The starting design was a 126-residue nanobody directed at a DUF2218 domain-containing protein from Parapedobacter.

Target sequence: MKKSISIIQTQAASSYIGKLCRHFRHKTEATYTPTTGRAIFPFGTCEMIAKPDQLVFDITASNAEDIEKIKGVLVRHLLKFSYKEELIIEWQDDMASSTD

Starting nanobody: QVQLVESGGGLVQPGGSLRLSCAASGFSFSSPISYNMGWFRQAPGQGLEAVAAISSDGDDIYYADSVKGRFTISRDNSKNTLYLQMNSLRAEDTAVYYCAALILELGPGSRIRMYWGQGTLVTVSS

Predicted structure:
Amino acid sequence: MKKSISIIQTQAASSYIGKLCRHFRHKTEATYTPTTGRAIFPFGTCEMIAKPDQLVFDITASNAEDIEKIKGVLVRHLLKFSYKEELIIEWQDDMASSTD
Amino acid sequence: QVQLVESGGGLVQPGGSLRLSCAASGFSFSSPISYNMGWFRQAPGQGLEAVAAISSDGDDIYYADSVKGRFTISRDNSKNTLYLQMNSLRAEDTAVYYCAALILELGPGSRIRMYWGQGTLVTVSS
């Protein structure tokens, strides 16, 4: 399994999680709370965490190509909902695959 | 290079209407690139307020509570132009209005970058 993590500086993390998951649940399984989110795509999964000043994406997929697909989906949809702020989205792809 | 040029501001009486335009260049509204367009305003001595925004596919539209039912955001892809129709104007709507674009810039990381126009003044006064 491949993993990647992004930590995005924002005061609006809970709002983004809600908007993303409400959008995704029309297409796939997605659930959320005020502080967490989870979306299950055919090509992998995204776990989301809202902190007061951070939005965390933690994505998992079988291969690097599918990781890149999830990144593209998340960034494109985050743009749709980021109508009032700049965001910097950087990914850490160095997650070990020694588990499972 | 991304450029945004607003026009259509001016002096109008309370209850009147104005239509703001924002001509965009450096990218196309019809392009498959990911962007979001919007209007912000700044009254004298106040911070910036997001007024309205529209996503590139047109499916997601935002309005501030203070303008709902009175303002309408739209665009014309053939003219690469964003609009704000402002009806039932009030003195509180007096501000400099800015067109803005949020554009996804891909690279080693990704950035949602905000570009601004120069602004157009709207004055609502008797």

Every structure and effect described here came from computational prediction, and none was confirmed by experiment. Residues are numbered sequentially along each chain, without an antibody numbering scheme.

The nanobody sat across a target helix, the loop after it and the following strand. Its CDR3 ran alongside that strand, with Ser110 and Ile112 making backbone hydrogen bonds to target Ile89 and Leu87, and Arg113 forming a salt bridge with target Glu86. Binder Ala50, Ala53, Tyr62 and Leu102 gathered around Tyr83 in the target loop, while Asp57 and Asp60 of CDR2 paired with Lys80 on the target helix. Each candidate was compared with the parent, meaning the best design up to that point.

The first candidate carried two CDR3 swaps, L102N and L106E. Leu102 had rested against target Tyr83, whereas Leu106 had no lasting contact. The pair improved predicted affinity and became the parent. Asn102 still touched Tyr83 and added hydrogen bonds to the backbone of target Ser82 and Glu85, and binder Met114 gained contact with Glu85. Glu106 found no steady partner. An amide able to bond with the loop's backbone is the likelier explanation, although neither swap was tested alone.

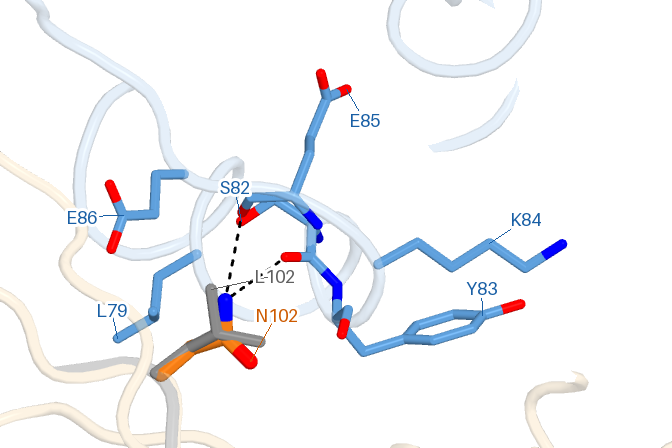
L102N near target Ser82, Tyr83 and Glu85, with the old side chain in gray, the new one in orange and target residues in blue. Only one of the repeated predictions is pictured each time, with dashes for its possible hydrogen bonds; a bond that most other predictions lack is treated as absent in the text.

Next came G109T and S110G, also in CDR3. Gly109 had only grazed target Ile89, while Ser110 bonded to that residue's backbone and touched target Val75. When both swaps were introduced, predicted binding weakened sharply. The candidate could not be placed confidently on the target, so its contacts were unknown. Glycine at 110 may have loosened the segment that pairs with the strand, but the threonine could also have contributed.

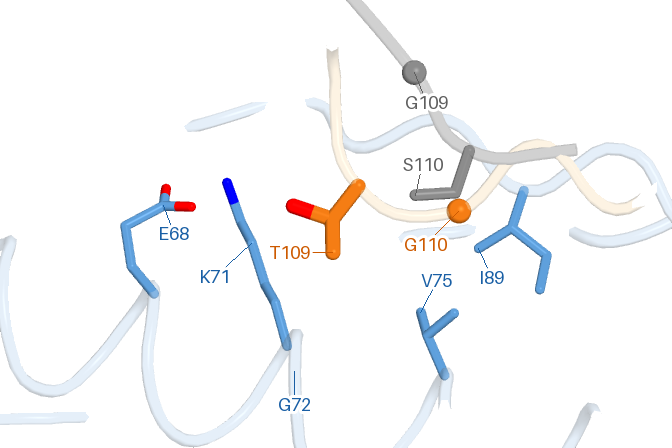
G109T and S110G, with target Val75 and Ile89 among the residues drawn.

L104Y and I112F put aromatic rings at two aliphatic CDR3 positions. Leu104 had lain against target Val75 and Arg76, and Ile112 against target Leu79, Leu87 and Ile89. Assessed against the target, the candidate showed a large loss in computed affinity. No reliable pose emerged. The hydrophobic surface spanning helix and strand may have lacked room for one or both rings.

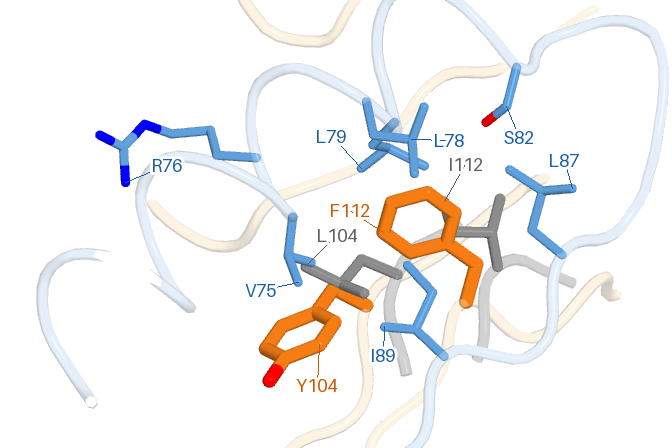
L104Y and I112F beside target Val75, Arg76, Leu79, Leu87 and Ile89.

Another CDR3 pair was N102R with M114R. Asn102 had supplied hydrogen bonds to the target loop, and Met114 had stretched along target Lys84, Glu85 and Glu86. With the two arginines, the binder was predicted to hold the target less tightly. Its placement was uncertain. Although acidic target residues lay nearby, any attraction to them apparently failed to make up for the fit of the original side chains.

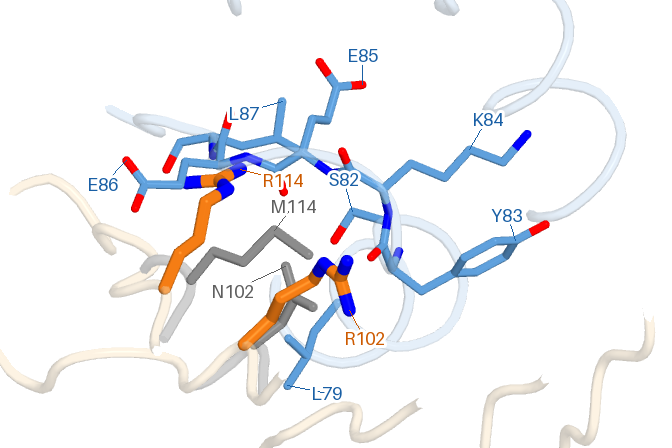
N102R and M114R laid onto the parent's pose, near target Ser82, Tyr83, Glu85 and Glu86.

R113E reversed the charge of the CDR3 residue that had formed a salt bridge with target Glu86. This single swap greatly weakened predicted affinity. There was no dependable complex to inspect, but the electrostatics suggest a cause: an attractive pair would have been replaced by two carboxylates that repel each other.

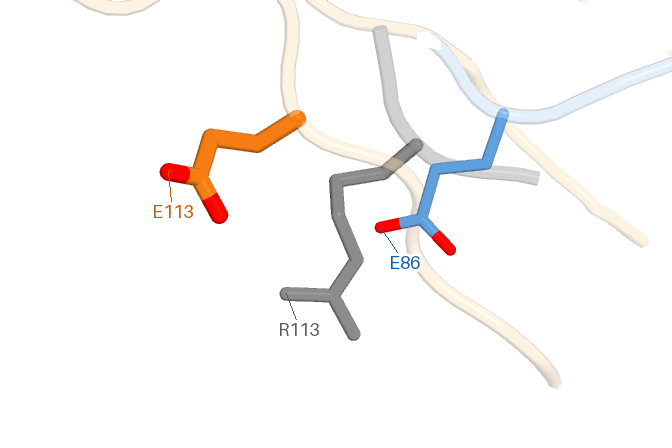
R113E and target Glu86.

The following candidate combined S55Q in CDR2 with N102F in CDR3. Ser55 had made only glancing contact with target Lys80, while Asn102 bonded to the backbone of target Ser82 and Glu85. Once these swaps were in place, modelled binding weakened, and the binder's position was left unresolved. Phenylalanine cannot make the amide's hydrogen bonds, which offers a plausible reason, though the effect of Gln55 could not be separated out.

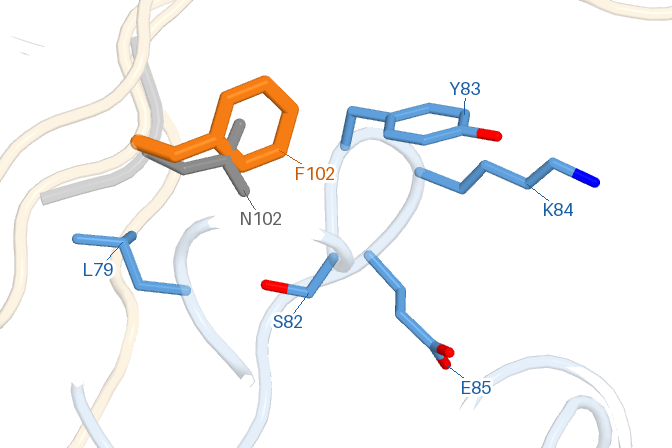
N102F beside target Leu79, Ser82, Tyr83 and Glu85.

S110M lengthened the CDR3 side chain that had touched target Val75, at a position whose backbone paired with target Ile89. The computed result was a large loss in affinity, with no trustworthy pose. Methionine retains the backbone groups needed for strand pairing, so the parent's contacts did not explain the loss.

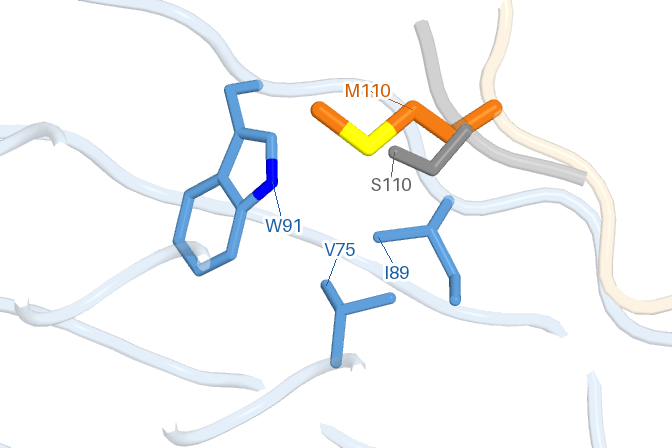
S110M with target Val75, Ile89 and Trp91.

M114R was then tried alone. Met114 had contacted target Lys84, Glu85 and Glu86, and its backbone had hydrogen-bonded to Glu86. With this swap, the binder appeared in the model to bind less tightly. Arg114 kept only the packing against Glu86. Binder Tyr62 and Ile112 gained contacts, but Ala50 lost one, and hydrogen bonds from binder Asn36 to target Lys80 and from binder Asn102 to target Ser82 disappeared. The long, charged side chain seemed to fit the loop poorly and to disturb its neighbours.

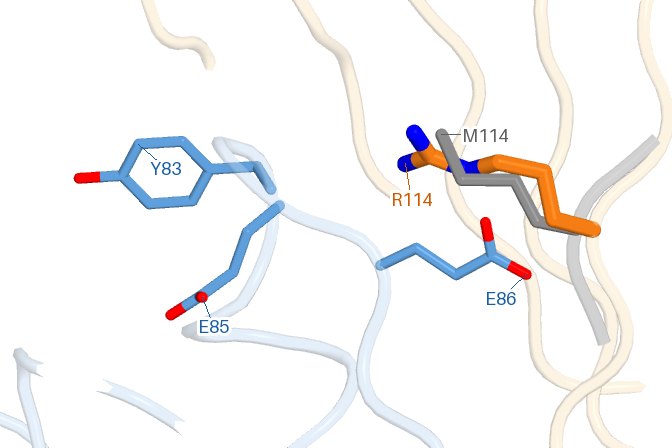
M114R near target Tyr83, Glu85 and Glu86, with the parent laid onto the candidate's pose.

L104W placed tryptophan where the CDR3 leucine had met Val75 and Arg76 on the target helix. The swap cut predicted affinity severely, and no convincing arrangement of the complex was found. Together with the earlier candidate containing Tyr104, this suggested that the helix face accommodates a leucine more readily than a broad, rigid ring.

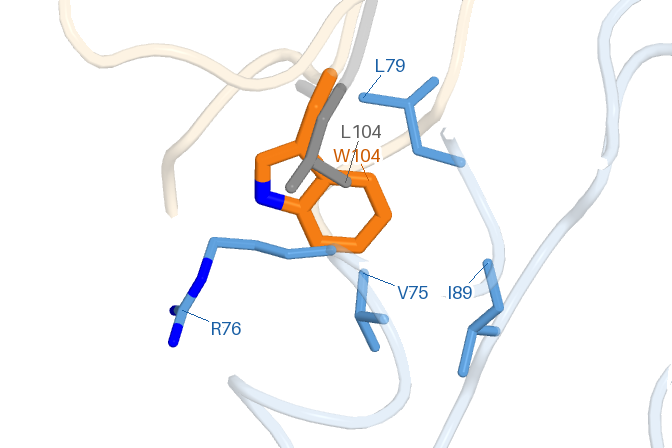
L104W laid onto the parent's pose, beside target Val75, Arg76, Leu79 and Ile89.

In CDR2, Y62L replaced a tyrosine that had leaned on target Tyr83. When leucine was introduced there, binding was predicted to weaken. Leu62 had no persistent contact with the target. Framework Phe40 picked up contact with Tyr83, but binder Asn36 and Asn102 lost hydrogen bonds to the backbone of target Lys80 and Glu85, respectively. In this parent, the tyrosine's longer reach probably helped to seat the target loop.

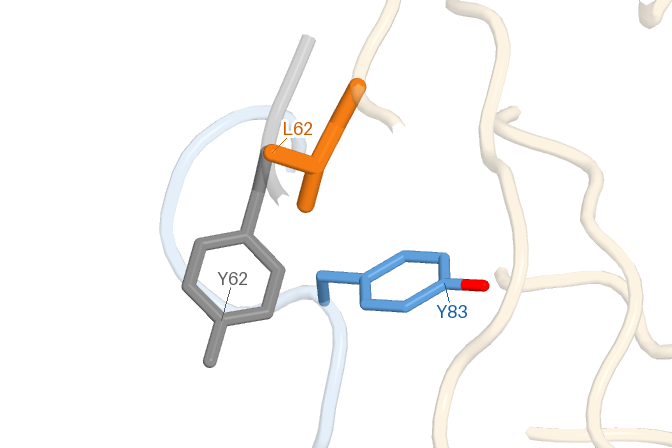
Y62L and target Tyr83.

M114P exchanged the CDR3 methionine lying along target Lys84, Glu85 and Glu86 for proline. Set against the target, this candidate gave a large gain in predicted affinity and became the parent, with L102N and L106E retained. Pro114 gave up the backbone hydrogen bond to Glu86 but nestled against target Tyr83, Glu85 and Glu86. The surroundings shifted too. Binder Asn36 traded its bond to target Lys80 for hydrogen bonds to Tyr83 and contact with target Leu79, while binder Ala50 and Ala53 lost contacts. The compact ring may have stiffened CDR3 and shaped a better seat for Tyr83.

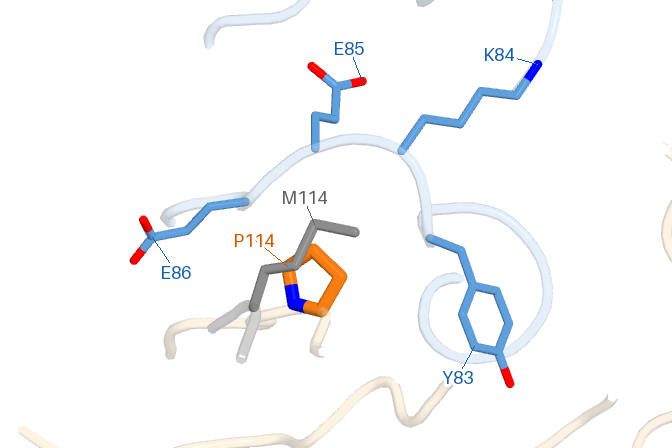
M114P beside target Tyr83, Lys84, Glu85 and Glu86.

N102P brought another proline into CDR3. In the new parent, Asn102 had hydrogen-bonded to target Ser82 and the backbone of target Leu79, while touching Leu79 and Tyr83. With proline here, the binder was expected to bind less tightly. Pro102 stayed in contact with all of these residues but made no hydrogen bonds to them, and the backbone of binder Asn36 lost its bond to Tyr83. Filling the space was apparently no substitute for the polar amide.

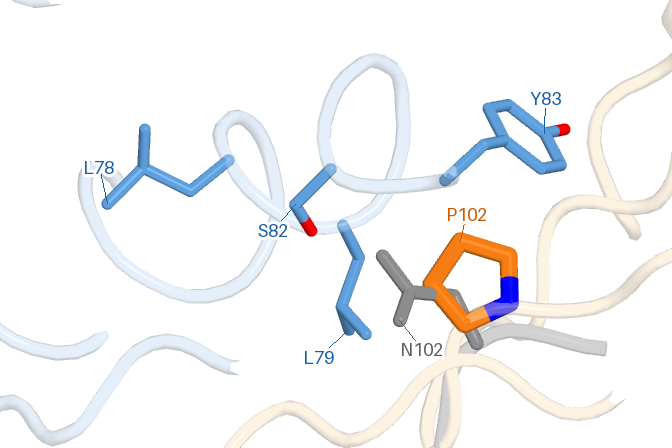
N102P with target Leu78, Leu79, Ser82 and Tyr83.

G109V and S110L were made together in the strand-pairing stretch of CDR3. Gly109 had scarcely reached target Ile89 and Glu90, and Ser110 held its backbone bond to Ile89. The swaps raised predicted affinity and were carried forward on top of M114P. Val109 lay against target Ile88 and Glu90, while Leu110 kept the backbone bond and added packing against Ile89. Branched hydrophobic side chains probably suited the strand's isoleucines. Neither swap can take sole credit, and hydrophobicity alone is an incomplete explanation, since Met110 had fared badly in an earlier parent.

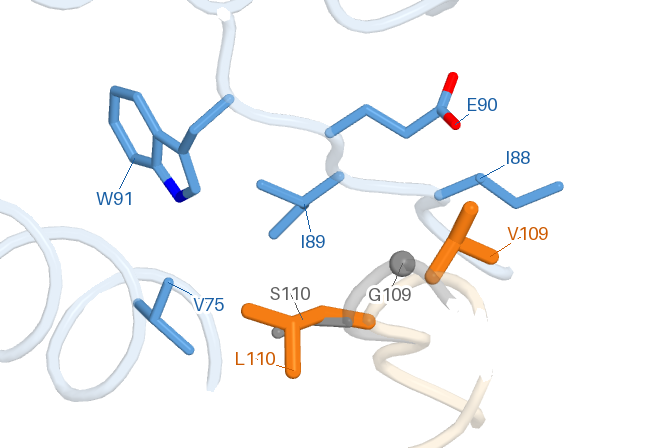
G109V and S110L alongside target Ile88, Ile89 and Glu90.

Y35V in CDR1 and I103V in CDR3 shortened two side chains that had each just brushed target Leu79. The calculation returned a loss in affinity. Val35 remained marginally in touch with Leu79, Val103 had no steady contact, and binder Leu104 lost its packing against Leu79. One or both original residues may therefore have worked indirectly, by holding Leu104 against the helix.

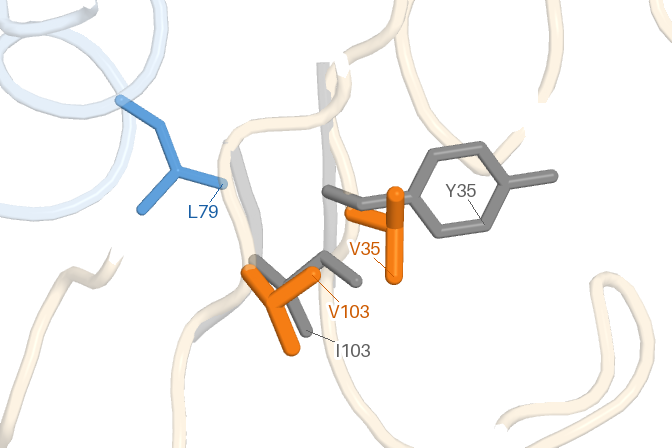
Y35V and I103V near target Leu79.

G38P changed a CDR1 glycine that had been in faint contact with target Tyr83. With this swap, the modelled binder held the target far less tightly. Pro38 did press against Tyr83, but the backbone of binder Met37 lost its hydrogen bond to that residue, and binder Asn36 came away from target Leu79. Proline probably crowded the tyrosine or distorted the backbone that received it.

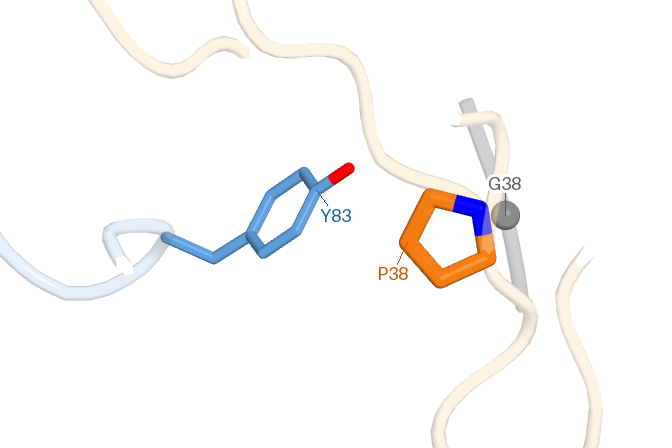
G38P and target Tyr83.

P114Q put a flexible, polar side chain in place of the CDR3 proline that had contacted target Tyr83, Glu85 and Glu86. It lowered predicted affinity by a wide margin. Gln114 restored the backbone bond to Glu86, bonded to the backbone of Tyr83 and lay along target Lys84 to Glu86. Despite some added packing elsewhere, binder Met37 lost its bond to Tyr83 and binder Arg111 its salt bridge with Glu86. Like methionine and arginine, glutamine did not pack against Tyr83, suggesting that proline's shape mattered more than hydrogen bonding at this position.

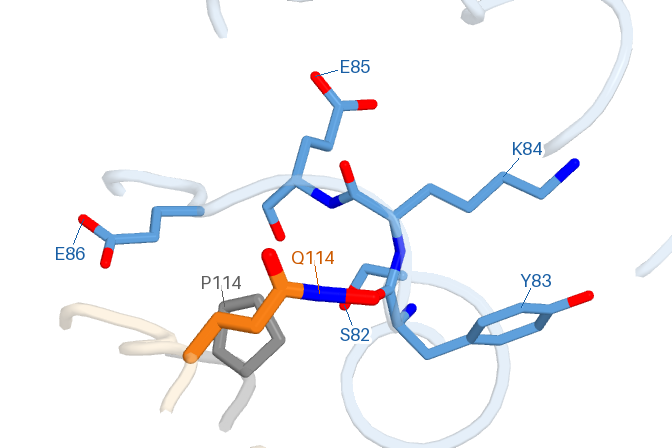
P114Q beside target Tyr83, Lys84, Glu85 and Glu86.

The best design overall carried L102N, L106E, G109V, S110L and M114P. It ranked far above the start in predicted binding, and its interface was modelled with confidence.

Final nanobody: QVQLVESGGGLVQPGGSLRLSCAASGFSFSSPISYNMGWFRQAPGQGLEAVAAISSDGDDIYYADSVKGRFTISRDNSKNTLYLQMNSLRAEDTAVYYCAANILEEGPVLRIRPYWGQGTLVTVSS

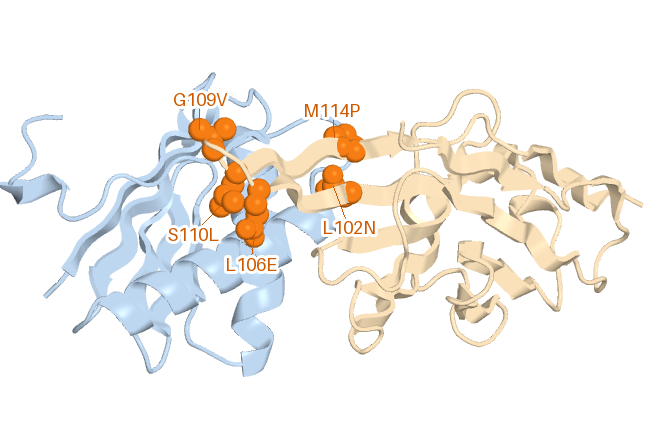
The final complex, with the target in pale blue, the binder in pale orange and side chains that differ from the start as orange spheres.

Taken together, the predictions favored a binder that enclosed target Tyr83 and paired with the adjoining strand. Around that tyrosine, they favored proline at binder position 114, a small amide at 102 to bond with target Leu79 and Ser82, and glycine over proline at 38. Binder Asn36, Met37 and Trp116 supplied hydrogen bonds to Tyr83, with Phe40 and Ala100 adding packing. Along the strand and helix, the preference was for backbone pairing through binder positions 110 and 112, and for branched aliphatic side chains: Leu104, Ile112, and Val109 together with Leu110. Favored charges were complementary, with binder Arg111 and Arg113 beside target Glu86 and binder Asp60 facing target Lys80.

The predictions argued against bulky aromatics at binder position 104 and possibly 112, an acid at 113, long flexible side chains at 114, methionine alone at 110, and shortening Tyr35 and Ile103 together. They also disfavored swaps that gained a local contact while breaking the hydrogen bonds from CDR1 to target Tyr83.